User: The target is an SRPBCC domain-containing protein from Cytophagales, possibly just one domain of it.

Target sequence: MKTTDDIEKRTLTITRTFDVPRALAWDAWTQPEHIAKWWGPKGMKVSIRKHDFREGGEWEYSMPMPNGQEFMSFGKYSRIVKPELIETSANFVPMTEGVTIVATFADKGDKTDFVFKVIHPTEAYCKQQEDMGFFNGWGSVFEGLSKYLLTLV

Starting minibinder: NEKLRRMYRQFLEEDIDPYFFSFVLPEYFKQIGDEKALKLAQERRKEILKSKDPKQAVINATEELLQ

Model: Every structure and outcome here comes from comparing computed models, and none is measured.

User: Is E27→D, in the binder's second helix, predicted to let it engage the target more strongly?

Model: No, less strongly. E27 rests against target P94 and M95, whereas D27 reaches only P94. Binder F20 also loses target M63. The charge is unchanged, so the shorter reach is the likely cost. The starting design remains the parent sequence.

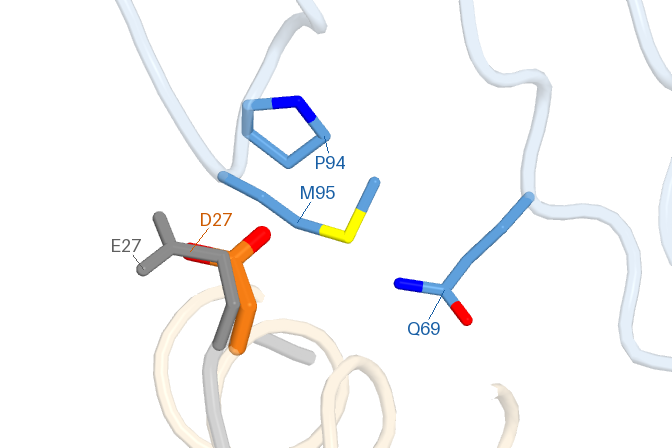
E27→D near target Q69, P94 and M95, with the old side chain gray, the new one orange and target residues blue. Each close-up shows one of several predicted models, with close polar atoms joined by dashes; a bond that most other predictions lack is treated as absent in the text.

User: Suppose someone swaps in L49→S, in the third helix. Would that be a predicted upgrade for binding?

Model: No, a downgrade, so it is dropped. Serine keeps the backbone hydrogen bond to target N136 but loses leucine's packing against target G133 and N136. Binder V24 gains a backbone hydrogen bond to target Q69, while F20 loses target M63. Serine is probably too small to cover this surface.

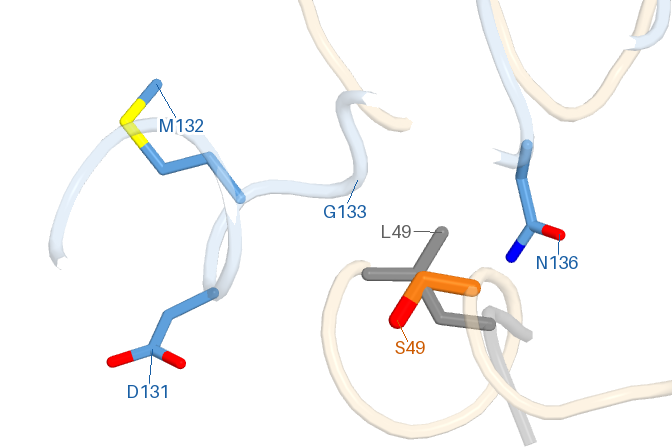
L49→S beside target D131, M132, G133 and N136.

User: How does D17→E + F23→L look for binding in the model?

Model: Poor; binding deteriorates, and the parent sequence stands. In the loop before the second helix, E17 retains the backbone hydrogen bond with target K42, but merely touches target S140, where D17 makes a hydrogen bond. L23, within that helix, still meets target M95 and M132. The missing bond may matter, though neither mutation is isolated.

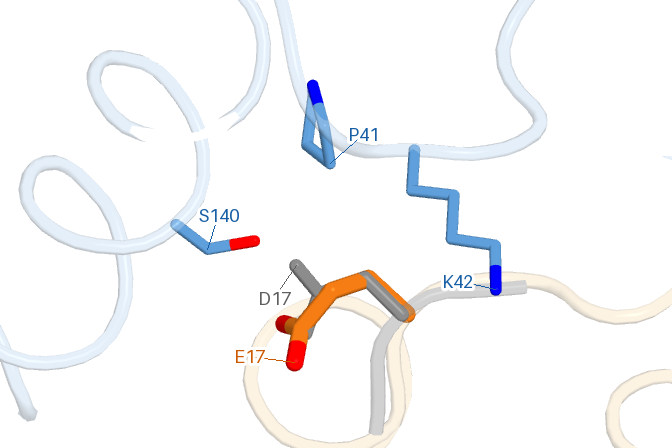
D17→E with target P41, K42 and S140.

User: Is E14→K, in the first helix, expected to give a stronger hold on the target?

Model: Yes, a stronger one. Both side chains lie against target P66, so the contacts don't explain the gain from this charge reversal. K14 enters the parent sequence.

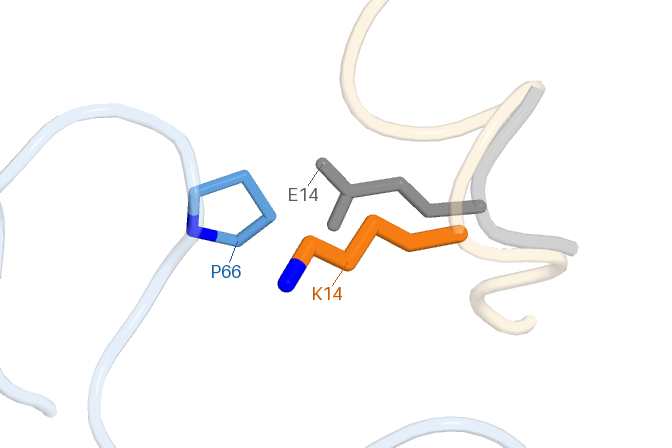
E14→K next to target P66.

User: Suppose F23→P + E27→D goes in. Would the model call that an upgrade?

Model: No, a large downgrade, and both are discarded. In the parent sequence both residues touch target M95, and F23 also meets target M132. The new design has no reliable placement on the target. Proline removes the aromatic ring and tends to disrupt helices, a plausible cause, but E27→D is already unfavorable alone.

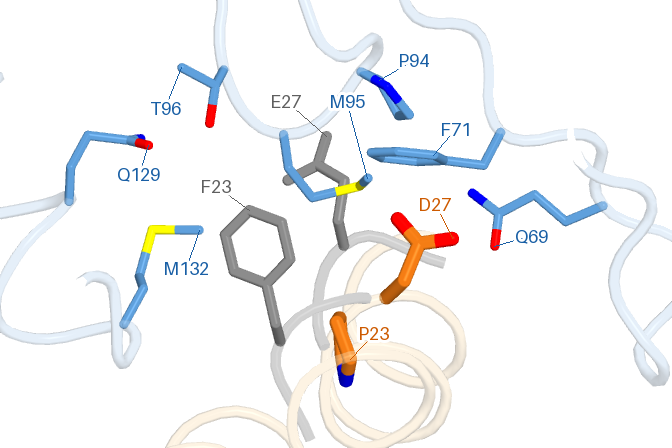
F23→P + E27→D laid onto the earlier pose, with target Q69, F71, P94, M95 and M132 among the residues shown.

User: How does predicted binding look with Q31→N + L49→M?

Model: Promising: it improves, and both join the parent sequence. In the second helix, Q31 leans on target P94, while the shorter N31 hydrogen-bonds to target Q69. M49 stays against target N136 but gives up G133. The first helix's contacts also change, with binder M7 and Q10 meeting target P66 as F11 leaves it. The new bond may help, but the credit belongs to the pair.

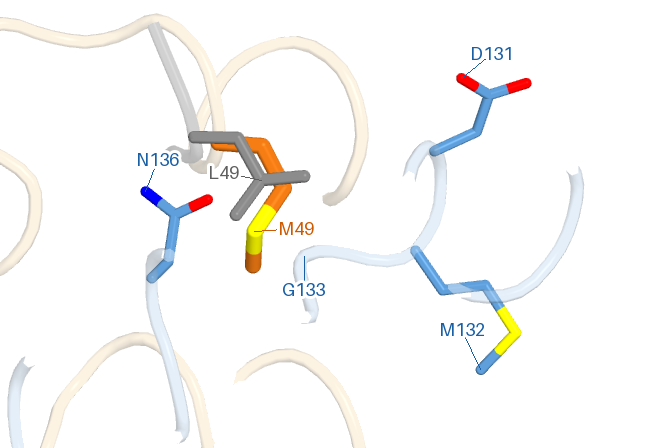
L49→M beside target D131, M132, G133 and N136.

User: Will N31→Q, on its own, let the modelled binder engage more strongly?

Model: No, far less strongly, so N31 stays. The hydrogen bond to target Q69 disappears, and glutamine finds no lasting partner. Binder M7 and F21 lose target P66 as F11 returns to it. Both side chains carry an amide, so the extra carbon probably positions it poorly. This suggests N31 contributes to the previous gain.

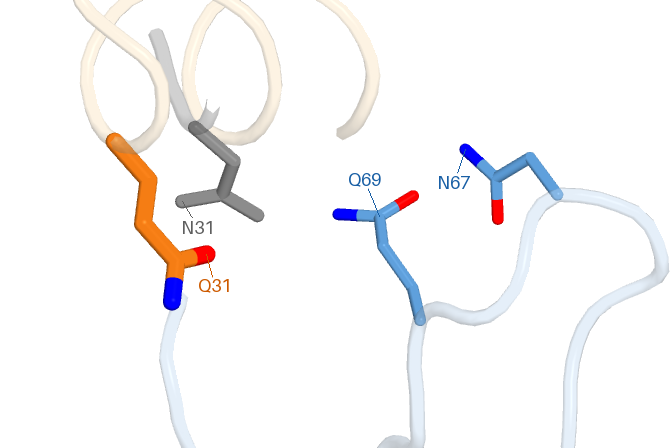
N31→Q near target N67 and Q69.

User: Suppose someone tries M49→S. Is an upgrade expected?

Model: No, a steep downgrade, and M49 is retained. Methionine presses against target N136, but serine only grazes M132 and N136. The binder shifts, and its F20 loses target M63. Serine now fares badly in place of both leucine and methionine, suggesting a need for nonpolar bulk here.

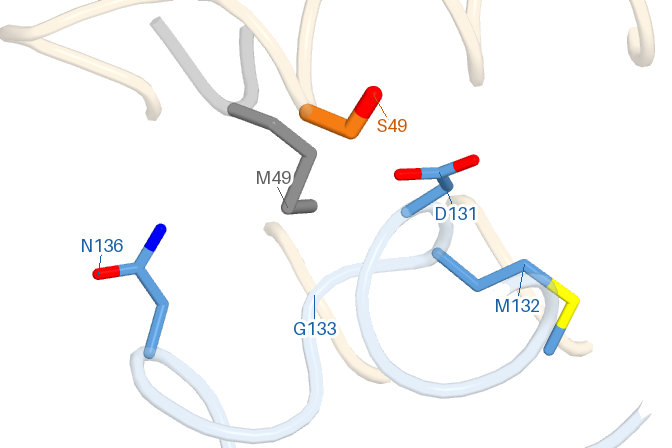
M49→S beside target D131, M132, G133 and N136.

User: How does D17→V look in the predictions?

Model: Very poor; binding deteriorates sharply, so D17 stays. Aspartate nestles against target P41 and K42, shares a backbone hydrogen bond with K42 and hydrogen-bonds to target S140. Valine holds none of these, and the binder docks differently. Its branched, nonpolar side chain cannot accept a hydrogen bond, which may leave the loop unanchored.

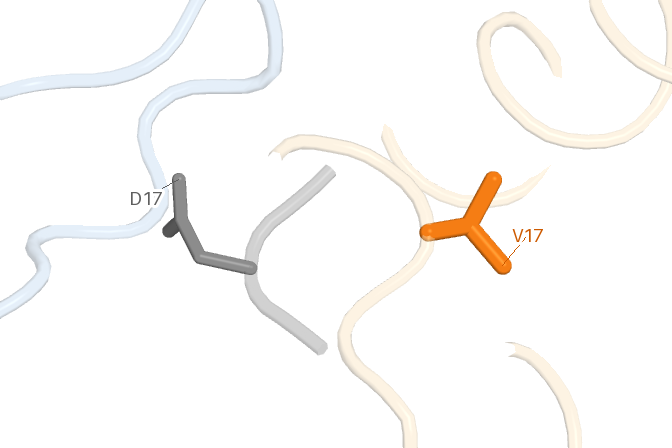
D17→V with the old binder laid onto the new pose and no target residue close enough to draw.

User: Is V24→A + Y28→L, both in the second helix, predicted to strengthen engagement?

Model: No, it weakens greatly, and neither is kept. V24 fits against target P66 and N67, and Y28 against N67. A24 retains P66 and makes a backbone hydrogen bond to N67, but L28 hardly reaches N67. Smaller side chains probably cover this loop less well, though their separate costs are unknown.

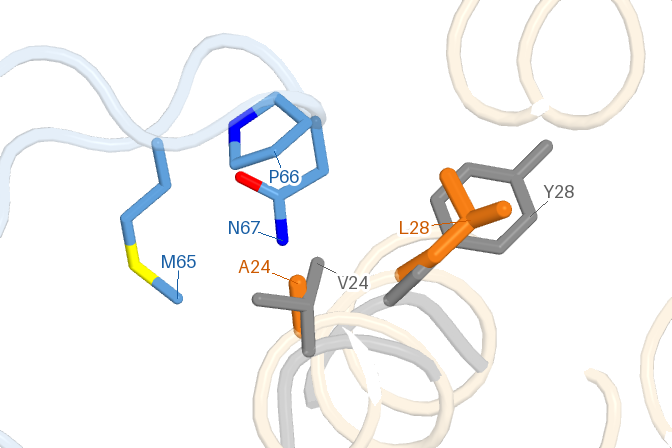
V24→A + Y28→L with target M65, P66 and N67.

User: Suppose the mutations are K14→V + F23→L. Would that upgrade modelled binding?

Model: No, it is a major downgrade, and the parent sequence is unchanged. Position 14 only brushes target G43 with either residue. F23 spans target P94, M95 and M132, while L23 retains just M95, and binder F21 and V24 lose target P66. The missing ring is the more visible suspect, but valine may contribute.

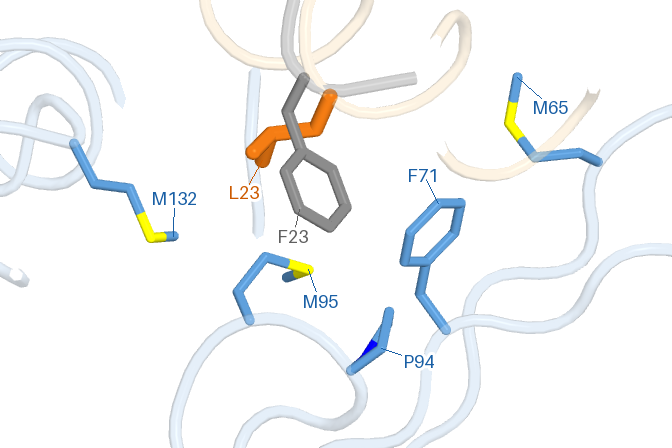
F23→L among target M65, F71, P94, M95 and M132.

User: How does I16→T, in the binder's loop, look for computed binding?

Model: Very poor; it falls steeply, so I16 remains. Both residues touch target M44, but with threonine, binder D17 stops packing against target K42, and F21 and V24 lose target P66. A smaller, more polar residue probably seats the loop less well against methionine, disturbing its neighbors.

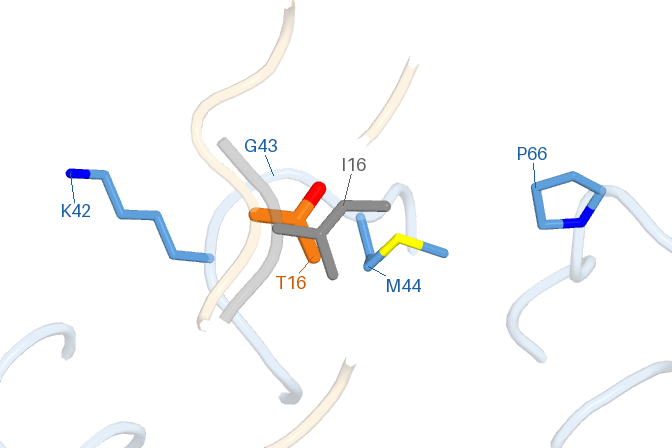
I16→T with target K42, G43, M44 and P66.

User: Will R45→H, in the third helix, give stronger predicted engagement?

Model: Yes, stronger, and H45 joins the parent sequence. Both residues hydrogen-bond to the backbone of target M132, although histidine loses arginine's packing there. Binder M49 gains target M132, and F23 and V24 gain target M65 as F20 loses it. The more compact side chain may let its neighbors settle closer.

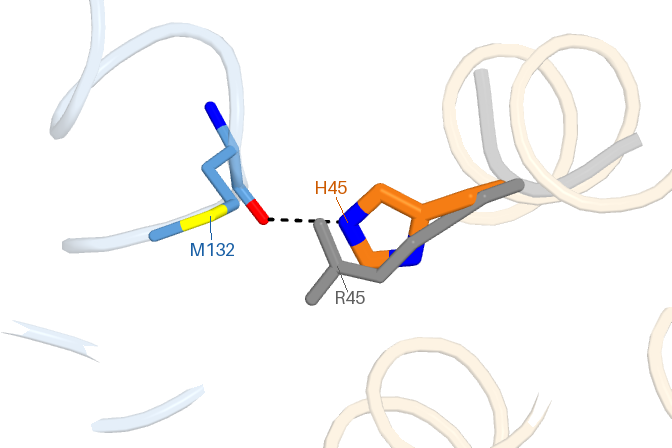
R45→H next to target M132.

User: Suppose A37→G + M49→L goes into the third helix. Is that an upgrade in the model?

Model: No, more of a wash, so neither is adopted. Position 37 has no consistent target contact either way. Leucine reproduces methionine's packing against target M132, G133 and N136, along with the backbone hydrogen bond to N136. The two seem interchangeable here, unless glycine masks a difference.

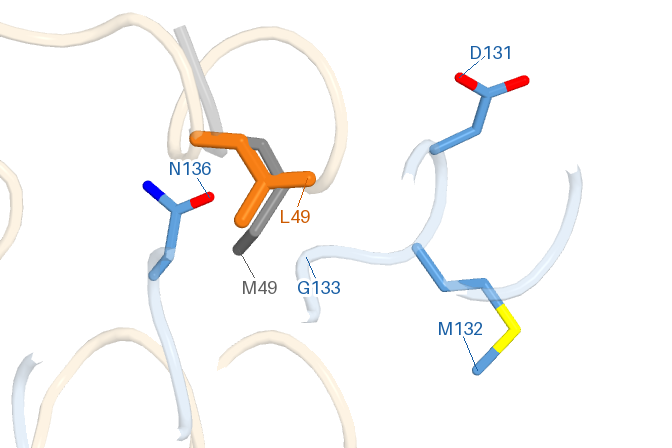
M49→L beside target D131, M132, G133 and N136.

User: How does Y19→E + F21→H, in the second helix, look for predicted binding?

Model: Very poor; it deteriorates badly, and both are dropped. Y19 normally rests on target N136 and F21 on target P66, but this design cannot be placed with confidence. Replacing two large aromatic residues with more polar ones plausibly removes needed packing, though either could be responsible.

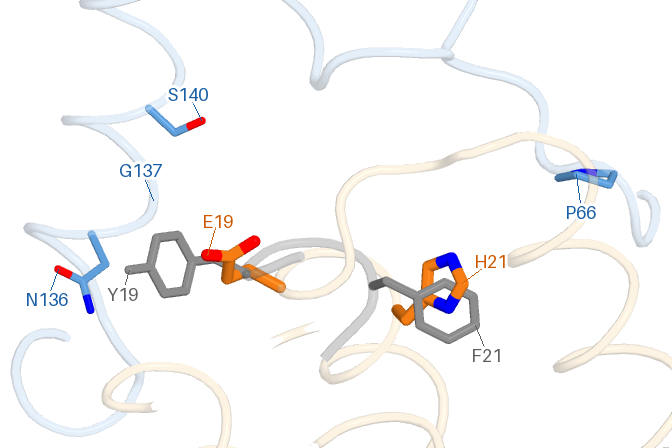
Y19→E + F21→H with target P66, N136, G137 and S140.

User: Is P26→I + M49→L expected to let the binder engage more strongly?

Model: Yes, more strongly, and both enter the parent sequence. P26, in the second helix, has no stable target contact, and I26 only skims target M132, which binder F23 loses. L49 keeps methionine's contacts. Since M49→L is neutral alongside A37→G, removing a helix-straining proline is a plausible explanation, but P26→I is never tested alone.

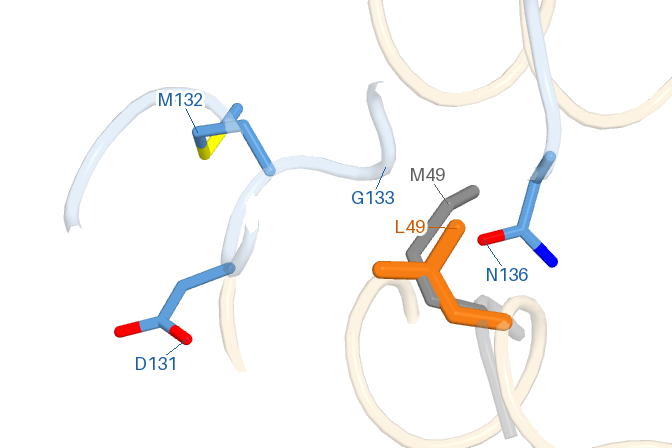
M49→L shown with target D131, M132, G133 and N136.

User: Suppose someone swaps in N31→L. Would that count as a predicted upgrade?

Model: No, about even, so N31 stays. Leucine exchanges the hydrogen bond to target Q69 for packing against the same residue. That bond is apparently replaceable. Asparagine and leucine branch at the same carbon and both meet Q69, unlike glutamine, so fit may matter more than polarity.

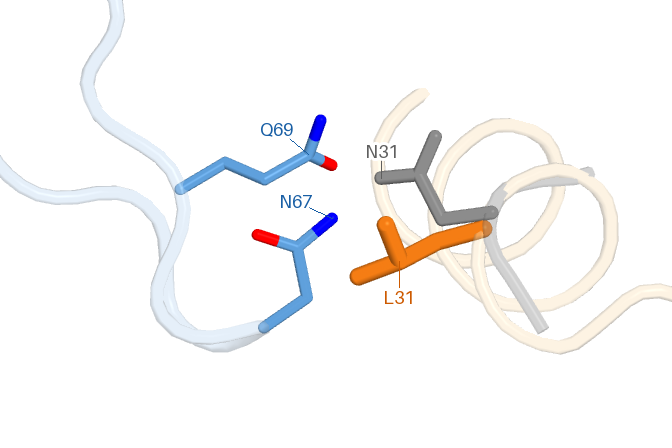
N31→L near target N67 and Q69.

User: How does K14→E look for binding in the model?

Model: Unremarkable, with binding essentially unchanged, and K14 remains. Either residue makes only glancing contact with target G43. Lysine's earlier advantage comes in a design where this position touches target P66, so it seems to depend on the surrounding interface.

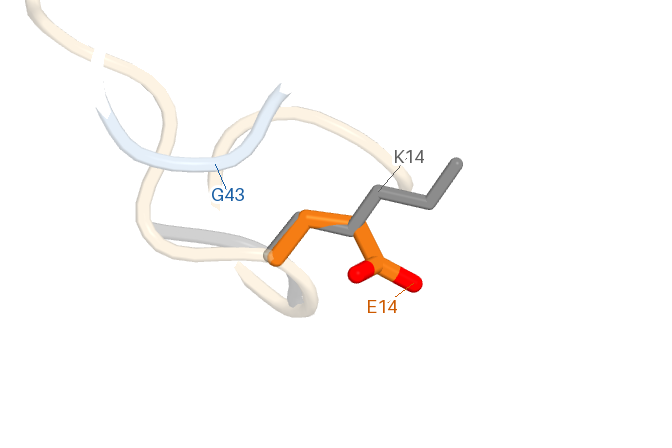
K14→E next to target G43.

User: Will N31→E + L49→F make the modelled binder engage more strongly?

Model: No, less strongly, so both are set aside. E31 loses the hydrogen bond to target Q69 and scarcely meets target N67. F49 still covers target M132, G133 and N136 but lacks the backbone hydrogen bond to N136. Glutamate may share glutamine's length problem, and the ring may displace the backbone, but the two effects aren't separated.

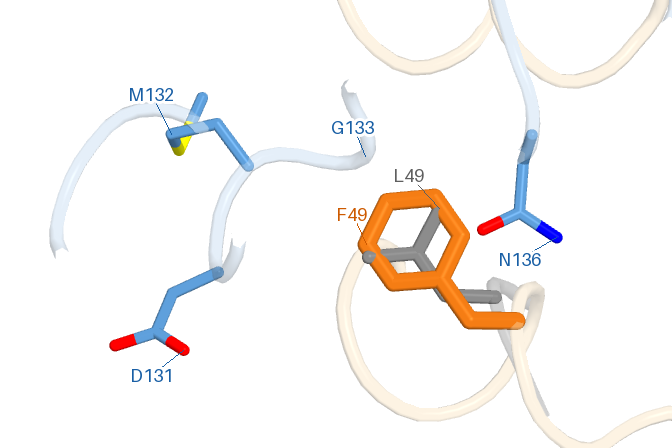
L49→F beside target D131, M132, G133 and N136.

User: Which design comes out best overall?

Model: The one carrying E14→K + P26→I + Q31→N + R45→H, with position 49 back at leucine. Its predicted binding is far better than the starting design's, and its interface is modelled with confidence.

Final sequence: NEKLRRMYRQFLEKDIDPYFFSFVLIEYFKNIGDEKALKLAQERHKEILKSKDPKQAVINATEELLQ

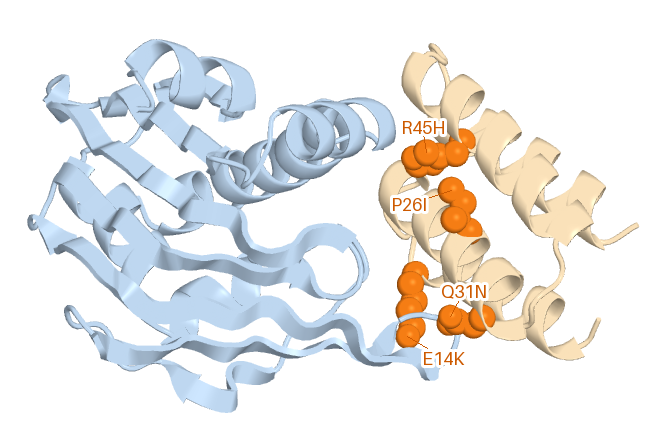
The whole final complex, with the target pale blue, the binder pale orange and side chains that differ from the start as orange spheres.

User: What does this target want from a binder?

Model: The predictions favor broad nonpolar packing held by a few well-placed polar contacts. In the binder's loop, they favor hydrophobic I16 against target M44 and short, acidic D17 bonding to target K42 and S140. Binder D15 adds a salt bridge to K42, though it is never varied.

The second helix carries much of the packing. F20, also never varied, contacts target P41, M44, M63, F71 and M95, while F23 covers target M65, P94 and M95. Aromatic Y19, F21 and Y28, together with V24, meet target N136 and the M65 to N67 stretch. Apart from F20, the evidence for these comes from paired mutations. Position 27 prefers glutamate's reach to aspartate's, and position 31 suits asparagine or leucine against target Q69.

In the third helix, the models favor histidine at 45, bonding to the backbone of target M132, and leucine or methionine at 49, against target M132, G133 and N136.

They argue against threonine at 16, valine at 17, glutamine at 31 and serine at 49. Less directly, they discourage proline at 23 or 26 and smaller or more polar replacements for the second helix's aromatic residues.